Mutating a nanobody against a Methylobacterium DUF6894 family protein

The target, a DUF6894 family protein from an unclassified Methylobacterium: MSERFYFDLTNGLSTISDEVGVSAIDLDDAIRQAGEALAEMREDNELANDADQWMMIIRNASGKTVRVLPVIPRDPAAAMAS

The starting nanobody, numbered sequentially along the chain: QVQLQESGGGLVQPGGSLRLSCAASGRTFSTYAMGWFRQAPGKGREFVASISWDGGSTDYTDSVKGRFTISRDNAKNTMYLQMNNLKPEDTATYYCARIYPGLPIAVFLVLSHWGQGTQVTVSS

In silico complex, binder last:
Amino acid sequence: MSERFYFDLTNGLSTISDEVGVSAIDLDDAIRQAGEALAEMREDNELANDADQWMMIIRNASGKTVRVLPVIPRDPAAAMAS
Amino acid sequence: QVQLQESGGGLVQPGGSLRLSCAASGRTFSTYAMGWFRQAPGKGREFVASISWDGGSTDYTDSVKGRFTISRDNAKNTMYLQMNNLKPEDTATYYCARIYPGLPIAVFLVLSHWGQGTQVTVSS
Repeated sequence: MSERFYFDLTNGLSTISDEVGVSAIDLDDAIRQAGEALAEMREDNELANDADQWMMIIRNASGKTVRVLPVIPRDPAAAMAS
Repeated sequence: QVQLQESGGGLVQPGGSLRLSCAASGRTFSTYAMGWFRQAPGKGREFVASISWDGGSTDYTDSVKGRFTISRDNAKNTMYLQMNNLKPEDTATYYCARIYPGLPIAVFLVLSHWGQGTQVTVSS
């Protein structure tokens, strides 16, 4: 059983809407998949220099915002704990 | 770090053909979806085509359907884009990239760093 989640981006000036979304088991799974992808992009130097300006707004299939997260984690201690 | 190298661009006449290649480093190529993107002068970067990890699923932007074919050879860690019946509007810098299924392509386009690409110019 899976659900569809949509990841909009905003930097406070522009908002880019996700009209396609991704499938995930639940919200925690959607966040984990996105977080792993972003972490891998960062380790590979694939993230754009301005990536730290963006926040993800995660919407469920009903269109409701269920989480807001920075693209780049702001807590260095959490990043090191992994 | 993942390393990708595009090649095969050039100058061709309308109606001509080119085959682009994207060579990947590392043994994880066969576990990732891959895609081709392009950017014409003065325009935003756009999705062209994608291919699943095993080659079993492909997708194309409408303007290239029937003319472009994406493929991959996992034994060679290489993805290809066969471009037939090229038109002046196909003129662009072409880029290959890993696709991260946990992120929608629209998000990936905004957040990804982009390298040099390979230039395709369709002109007489």

Every structure described here, and every gain or loss in binding, is a computational estimate and has not been measured.

Design 1. With the starting nanobody as the template, do the CDR3 mutations L103R and V107L raise predicted binding?

Result: They don't; they lower it. L103 rests against the target's helix residues A34, A37 and L38. Arginine keeps A37 and forms salt bridges with target E36 and E40, while binder R98 loses its bridge to E40. L107 retains target L9 but trades F7 for L38 and M56. The new charge pairs may not repay the lost hydrophobic fit.

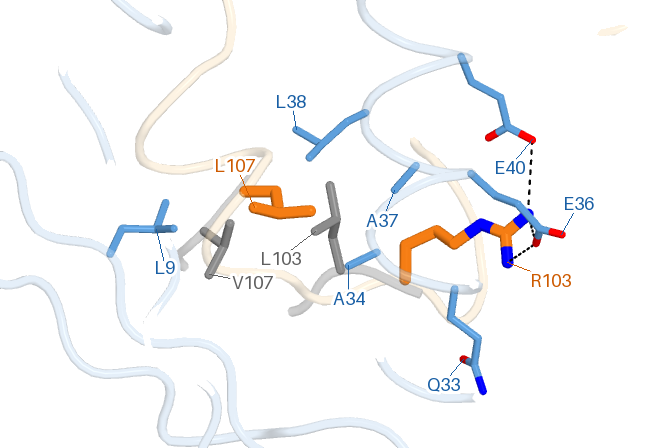
L103R and V107L near target L9, A34, E36, A37, L38 and E40, with old side chains gray, new ones orange and target residues blue. The close-ups each come from a single predicted structure, whose polar contacts are dashed; a bond that most other predictions lack is treated as absent in the text.

Design 2. How does a variant with Y100L and P104R compare with the template in predicted affinity?

Result: It falls far short, and no reliable pose emerges. In the template, Y100 lies against target A37, E40 and M41, and P104 against target F7, D18, G21 and V22. Leucine offers less reach than tyrosine, and losing proline may loosen the loop.

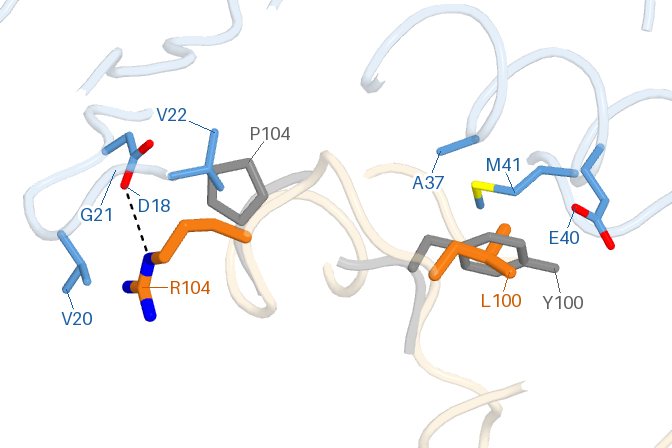
Y100L and P104R near target D18, V22, A37, E40 and M41.

Design 3. How do Y32F and L103P affect modelled recognition of the target?

Result: Recognition suffers, and the nanobody cannot be placed with confidence. Y32, in CDR1, has no stable target contact in the template. Suspicion therefore falls on proline, which shortens the side chain facing target A34, A37 and L38 and constrains the backbone.

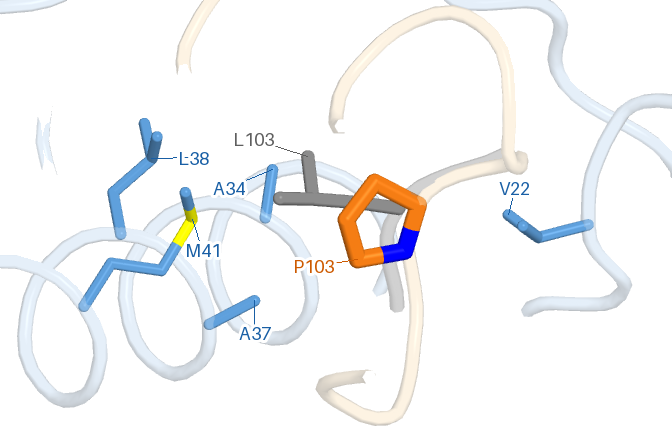
L103P near target A34, A37 and L38.

Design 4. What is the predicted effect of Y100E and L103F on binding, in brief?

Result: Strongly negative, with no dependable pose. Glutamate puts a negative charge where Y100 meets target E40, inviting repulsion. Phenylalanine is hydrophobic like L103, but its rigid ring may fit the helix surface poorly.

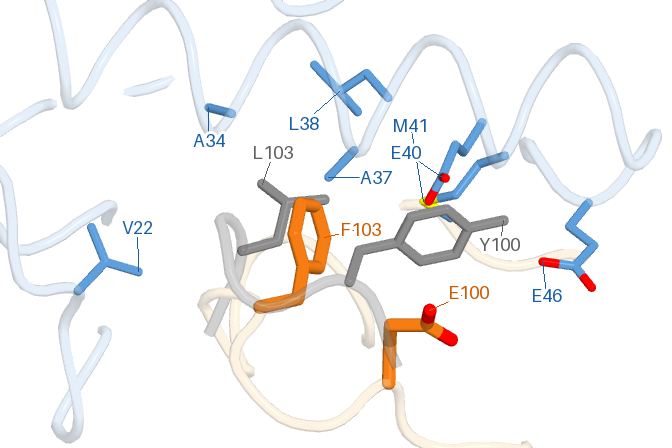
L103F and Y100E near target A34, A37, L38, E40 and E46.

Design 5. Should we expect Y100R and S112R to leave binding intact, or change it?

Result: The prediction is a change for the better, and this design becomes the template. R100 keeps tyrosine's contacts with target A37, E40 and M41 and adds salt bridges to target E40, D44 and E46. Arginine seems suited here because its stem can pack while its charged tip reaches the acids. R112 settles against target M41, which serine only grazed, although binder H113 loses its packing on target E46. Either arginine could contribute to the gain.

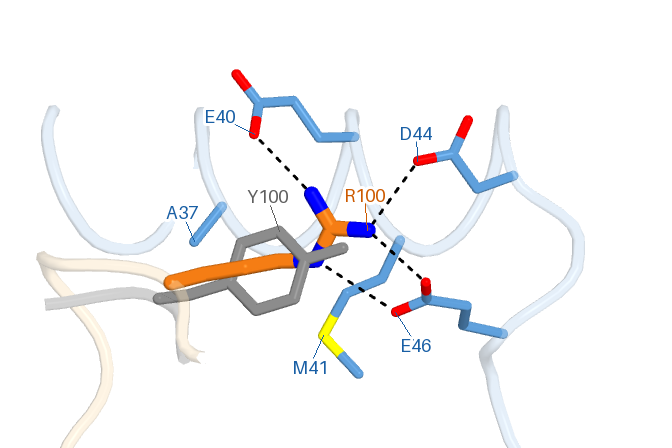
Y100R near target A37, E40, M41, D44 and E46.

Design 6. How do G102Q and L111Q rate for predicted binding?

Result: Very harmful, most likely. L111 sits among target L9, A51, W54 and V71, with a backbone hydrogen bond to target A48. Glutamine gives up all of this, plausibly because a polar amide is a poor partner for a hydrophobic patch. Q102 touches target Q33 more firmly than glycine does, but binder P104, V107 and V110 each lose some packing.

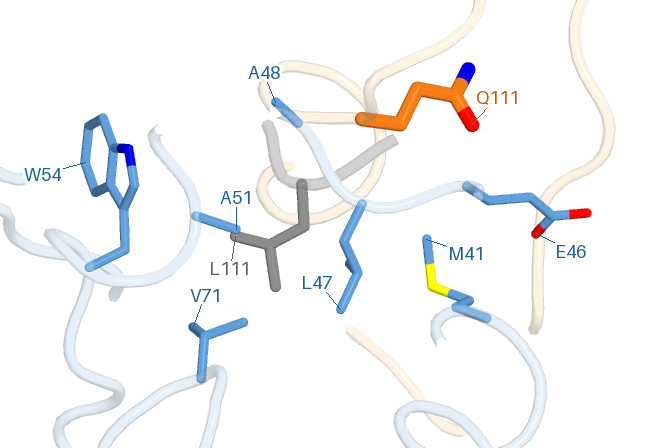
L111Q near target A48, A51, W54 and V71.

Design 7. Do G102Y and L103D raise predicted binding?

Result: They don't; they lower it sharply, leaving no trustworthy pose. Aspartate sets a charge against the nonpolar target residues A34, A37 and L38. Tyrosine may also crowd the spot where G102 skims target V22, Q33 and A34.

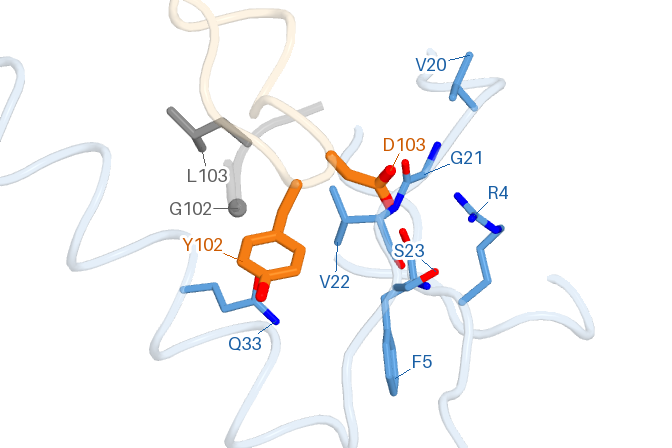
L103D and G102Y laid onto the template's pose, near target V20, G21, V22 and Q33.

Design 8. How does the predicted affinity with R100K and P104H compare with the template's?

Result: It falls well below, and the pose is uncertain. Lysine keeps the charge but lacks the broad guanidinium group with which R100 bridges target E40, D44 and E46. Histidine replaces the compact ring lying on target F7, D18 and V22. Since both change together, lysine alone cannot be blamed.

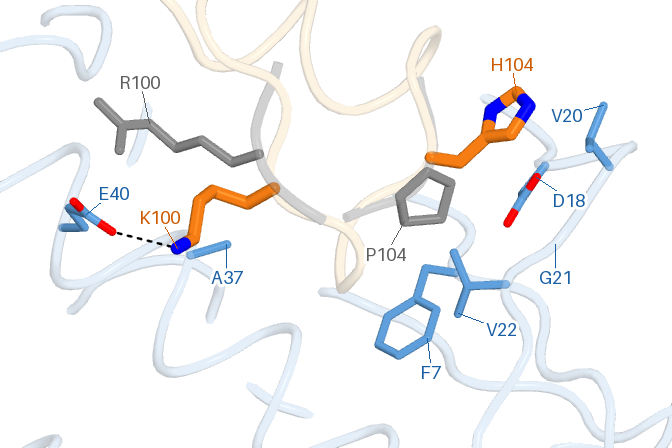
R100K and P104H near target F7, D18, V22, A37 and E40.

Design 9. What do G102A and A106S do to modelled recognition?

Result: Recognition improves, and both mutations enter the template. The methyl group of A102 meets target Q33, which glycine only brushes. S106, like the alanine before it, makes just glancing contact near target S17 and D18, and binder R100 loses its packing on target E40. These small shifts do not clearly explain the gain.

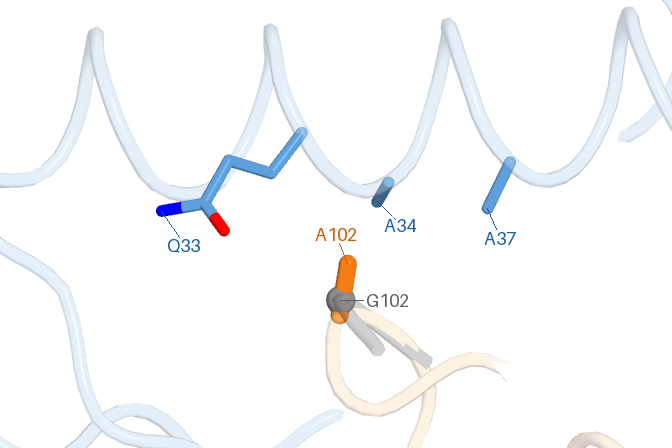
G102A near target Q33, A34 and A37.

Design 10. In brief, what effect are A102D and L103P predicted to have on binding?

Result: A strongly negative one. The nanobody shifts, and neither new residue holds a contact, so the packing on target Q33, A34, A37 and L38 at these positions disappears. Binder P104 also leaves target F7 and D18. Salt bridges form from binder R27 to target E43 and from R98 to D44, but apparently cannot replace that packing.

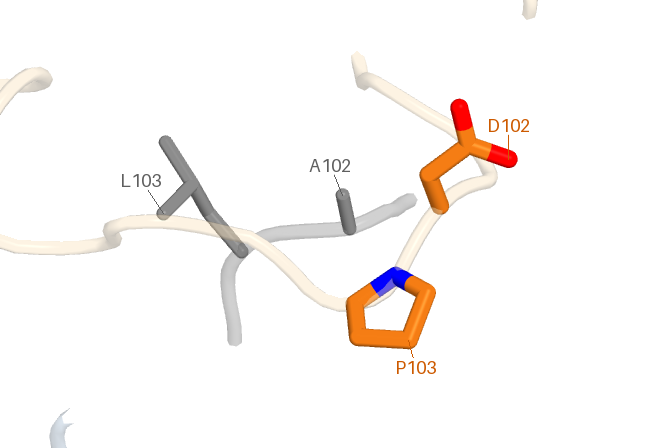
L103P and A102D, with the old binder laid onto the new pose and no target residue close enough to draw.

Design 11. Would V110A and R112G be expected to preserve binding or alter it?

Result: Alter it, for the worse, in the model. V110 fits against target L9, I16 and W54, whereas alanine scarcely reaches L9 and I16. Glycine gives up the contact of R112 with target M41. Both mutations remove side-chain bulk, probably leaving the interface underfilled.

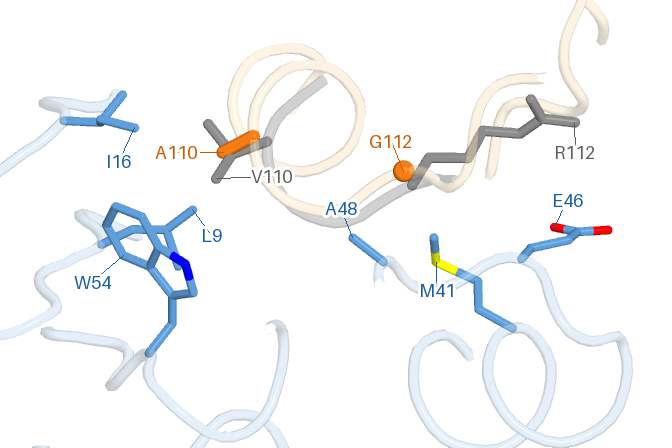
V110A and R112G near target L9, I16, M41 and W54.

Design 12. How should L103Q and F108I be rated for predicted binding?

Result: Harmful, most likely. Q103 keeps target A37 but loses A34 and L38, and I108 no longer holds target M41 as phenylalanine does. Binder R98 swaps its salt bridge to target E40 for D44 and E46, and binder Y32 hydrogen bonds to E40. Again, polar gains seem not to offset lost hydrophobic contact.

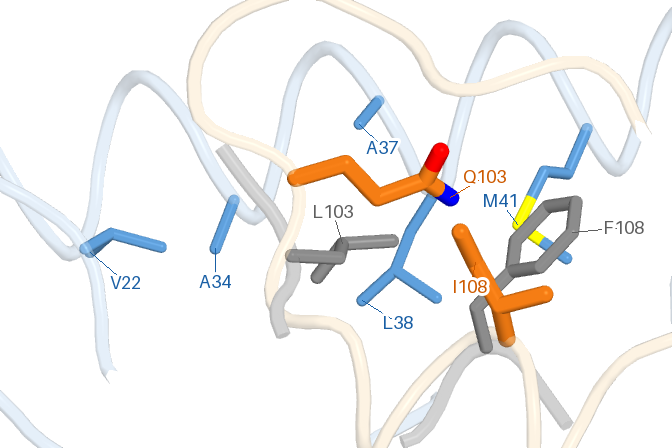
L103Q and F108I near target A34, A37, L38 and M41.

Design 13. Do A102G and F108Y raise predicted binding?

Result: They do, and this becomes the template. Position 102 returns to glycine, giving up its packing on target Q33, while Y108 keeps the aromatic contact with target M41. Salt bridges appear from binder R98 to target D44 and from R112 to E46, though binder V107 loses target F7 and L111 loses A51. The benefit may come from a subtle resettling of the loop. Evidently A102 is dispensable in this setting.

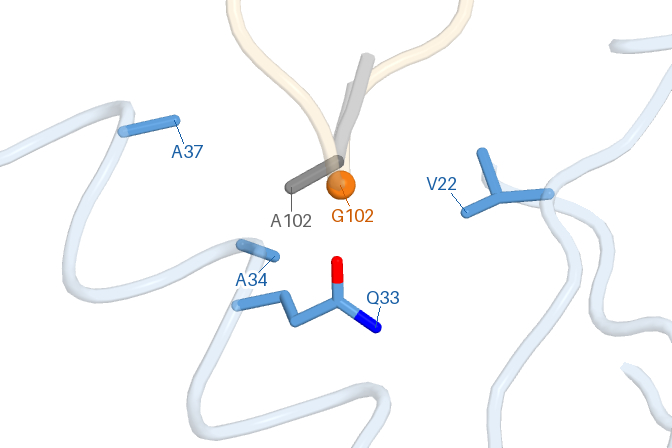
A102G near target V22, Q33, A34 and A37.

Design 14. How does a variant carrying R98N and S106G compare with the template in predicted affinity?

Result: It falls far behind. R98 bridges target D44 and E46, whereas the shorter, neutral asparagine makes no lasting contact. Binder R27 also loses its bridge to target E40. Position 106 is marginal to the interface with either residue, so the lost charge is the likelier cause, although glycine may also loosen the loop.

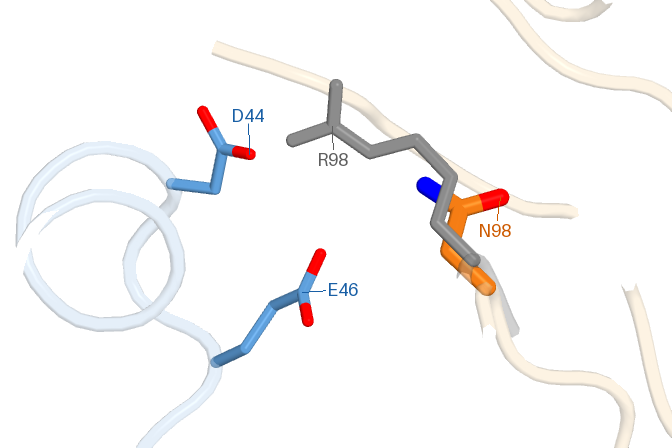
R98N near target D44 and E46.

Design 15. How do L103V and R112K affect modelled recognition?

Result: Recognition suffers greatly. The shorter V103 touches target A37 and M41 but loses A34 and L38. K112 keeps target M41 but drops the salt bridge to E46. Binder R27 and R98 lose salt bridges too, suggesting that even conservative substitutions can disturb the wider interface.

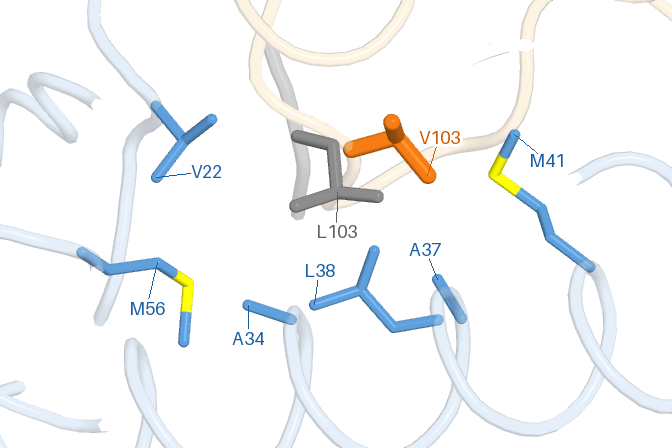
L103V near target A34, A37, L38 and M41.

Design 16. What is the predicted effect of R27L and S106N on binding?

Result: Negative. R27, in CDR1, forms salt bridges with target E40, E43 and D44 in the template, and leucine makes no steady contact in its place. N106 only skirts target S17, D18 and E19. The missing positive charge is the simplest explanation.

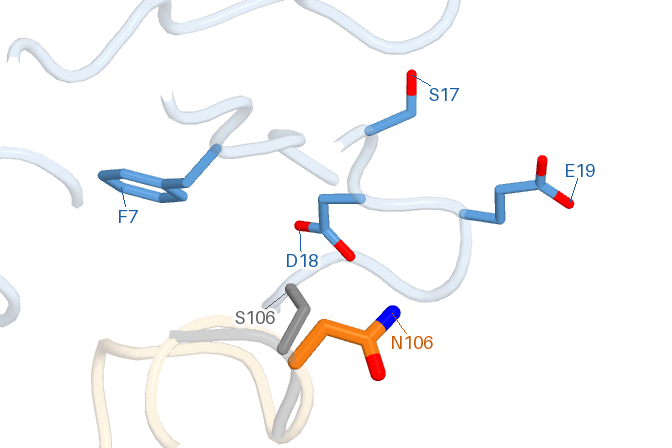
S106N near target F7, S17, D18 and E19.

The best overall is design 13, which carries Y100R, A106S, F108Y and S112R. It has a confidently modelled interface and is predicted to bind far better than the starting nanobody.

Its sequence: QVQLQESGGGLVQPGGSLRLSCAASGRTFSTYAMGWFRQAPGKGREFVASISWDGGSTDYTDSVKGRFTISRDNAKNTMYLQMNNLKPEDTATYYCARIRPGLPISVYLVLRHWGQGTQVTVSS

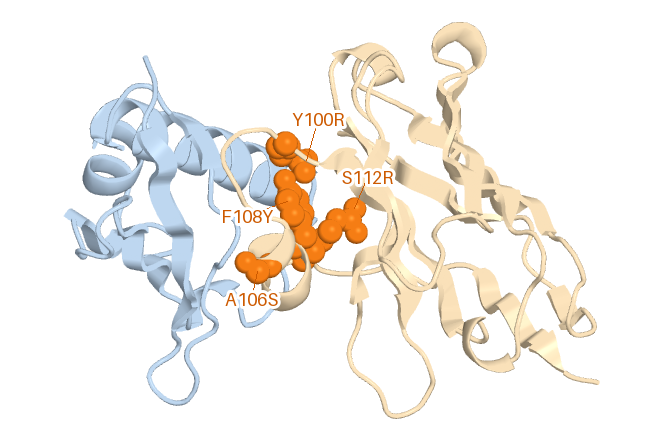
The final complex, with the target pale blue, the binder pale orange and side chains that differ from the start as orange spheres.

Because the mutations come in pairs, preferences at single positions remain inferences. The predictions favor a binder that combines positive charge with close hydrophobic packing. The target's acidic E40, E43, D44 and E46 are best met by arginines at binder positions 27, 98, 100 and 112.

For packing, the predictions favor binder L103 against target A34, A37 and L38, P104 against F7, D18 and V22, and an aromatic ring at 108 against M41. Binder V107, V110 and L111 cover the patch around target L9 and W54, with backbone hydrogen bonds from binder L111 to target A48 and from H113 to E46. Small residues suit the binder's edge positions: glycine or alanine at 102, and serine at 106.

The predictions argue against replacing L103 or P104, putting bulk or charge at 102, shrinking V110, making L111 polar, or giving up the arginines, even for lysine.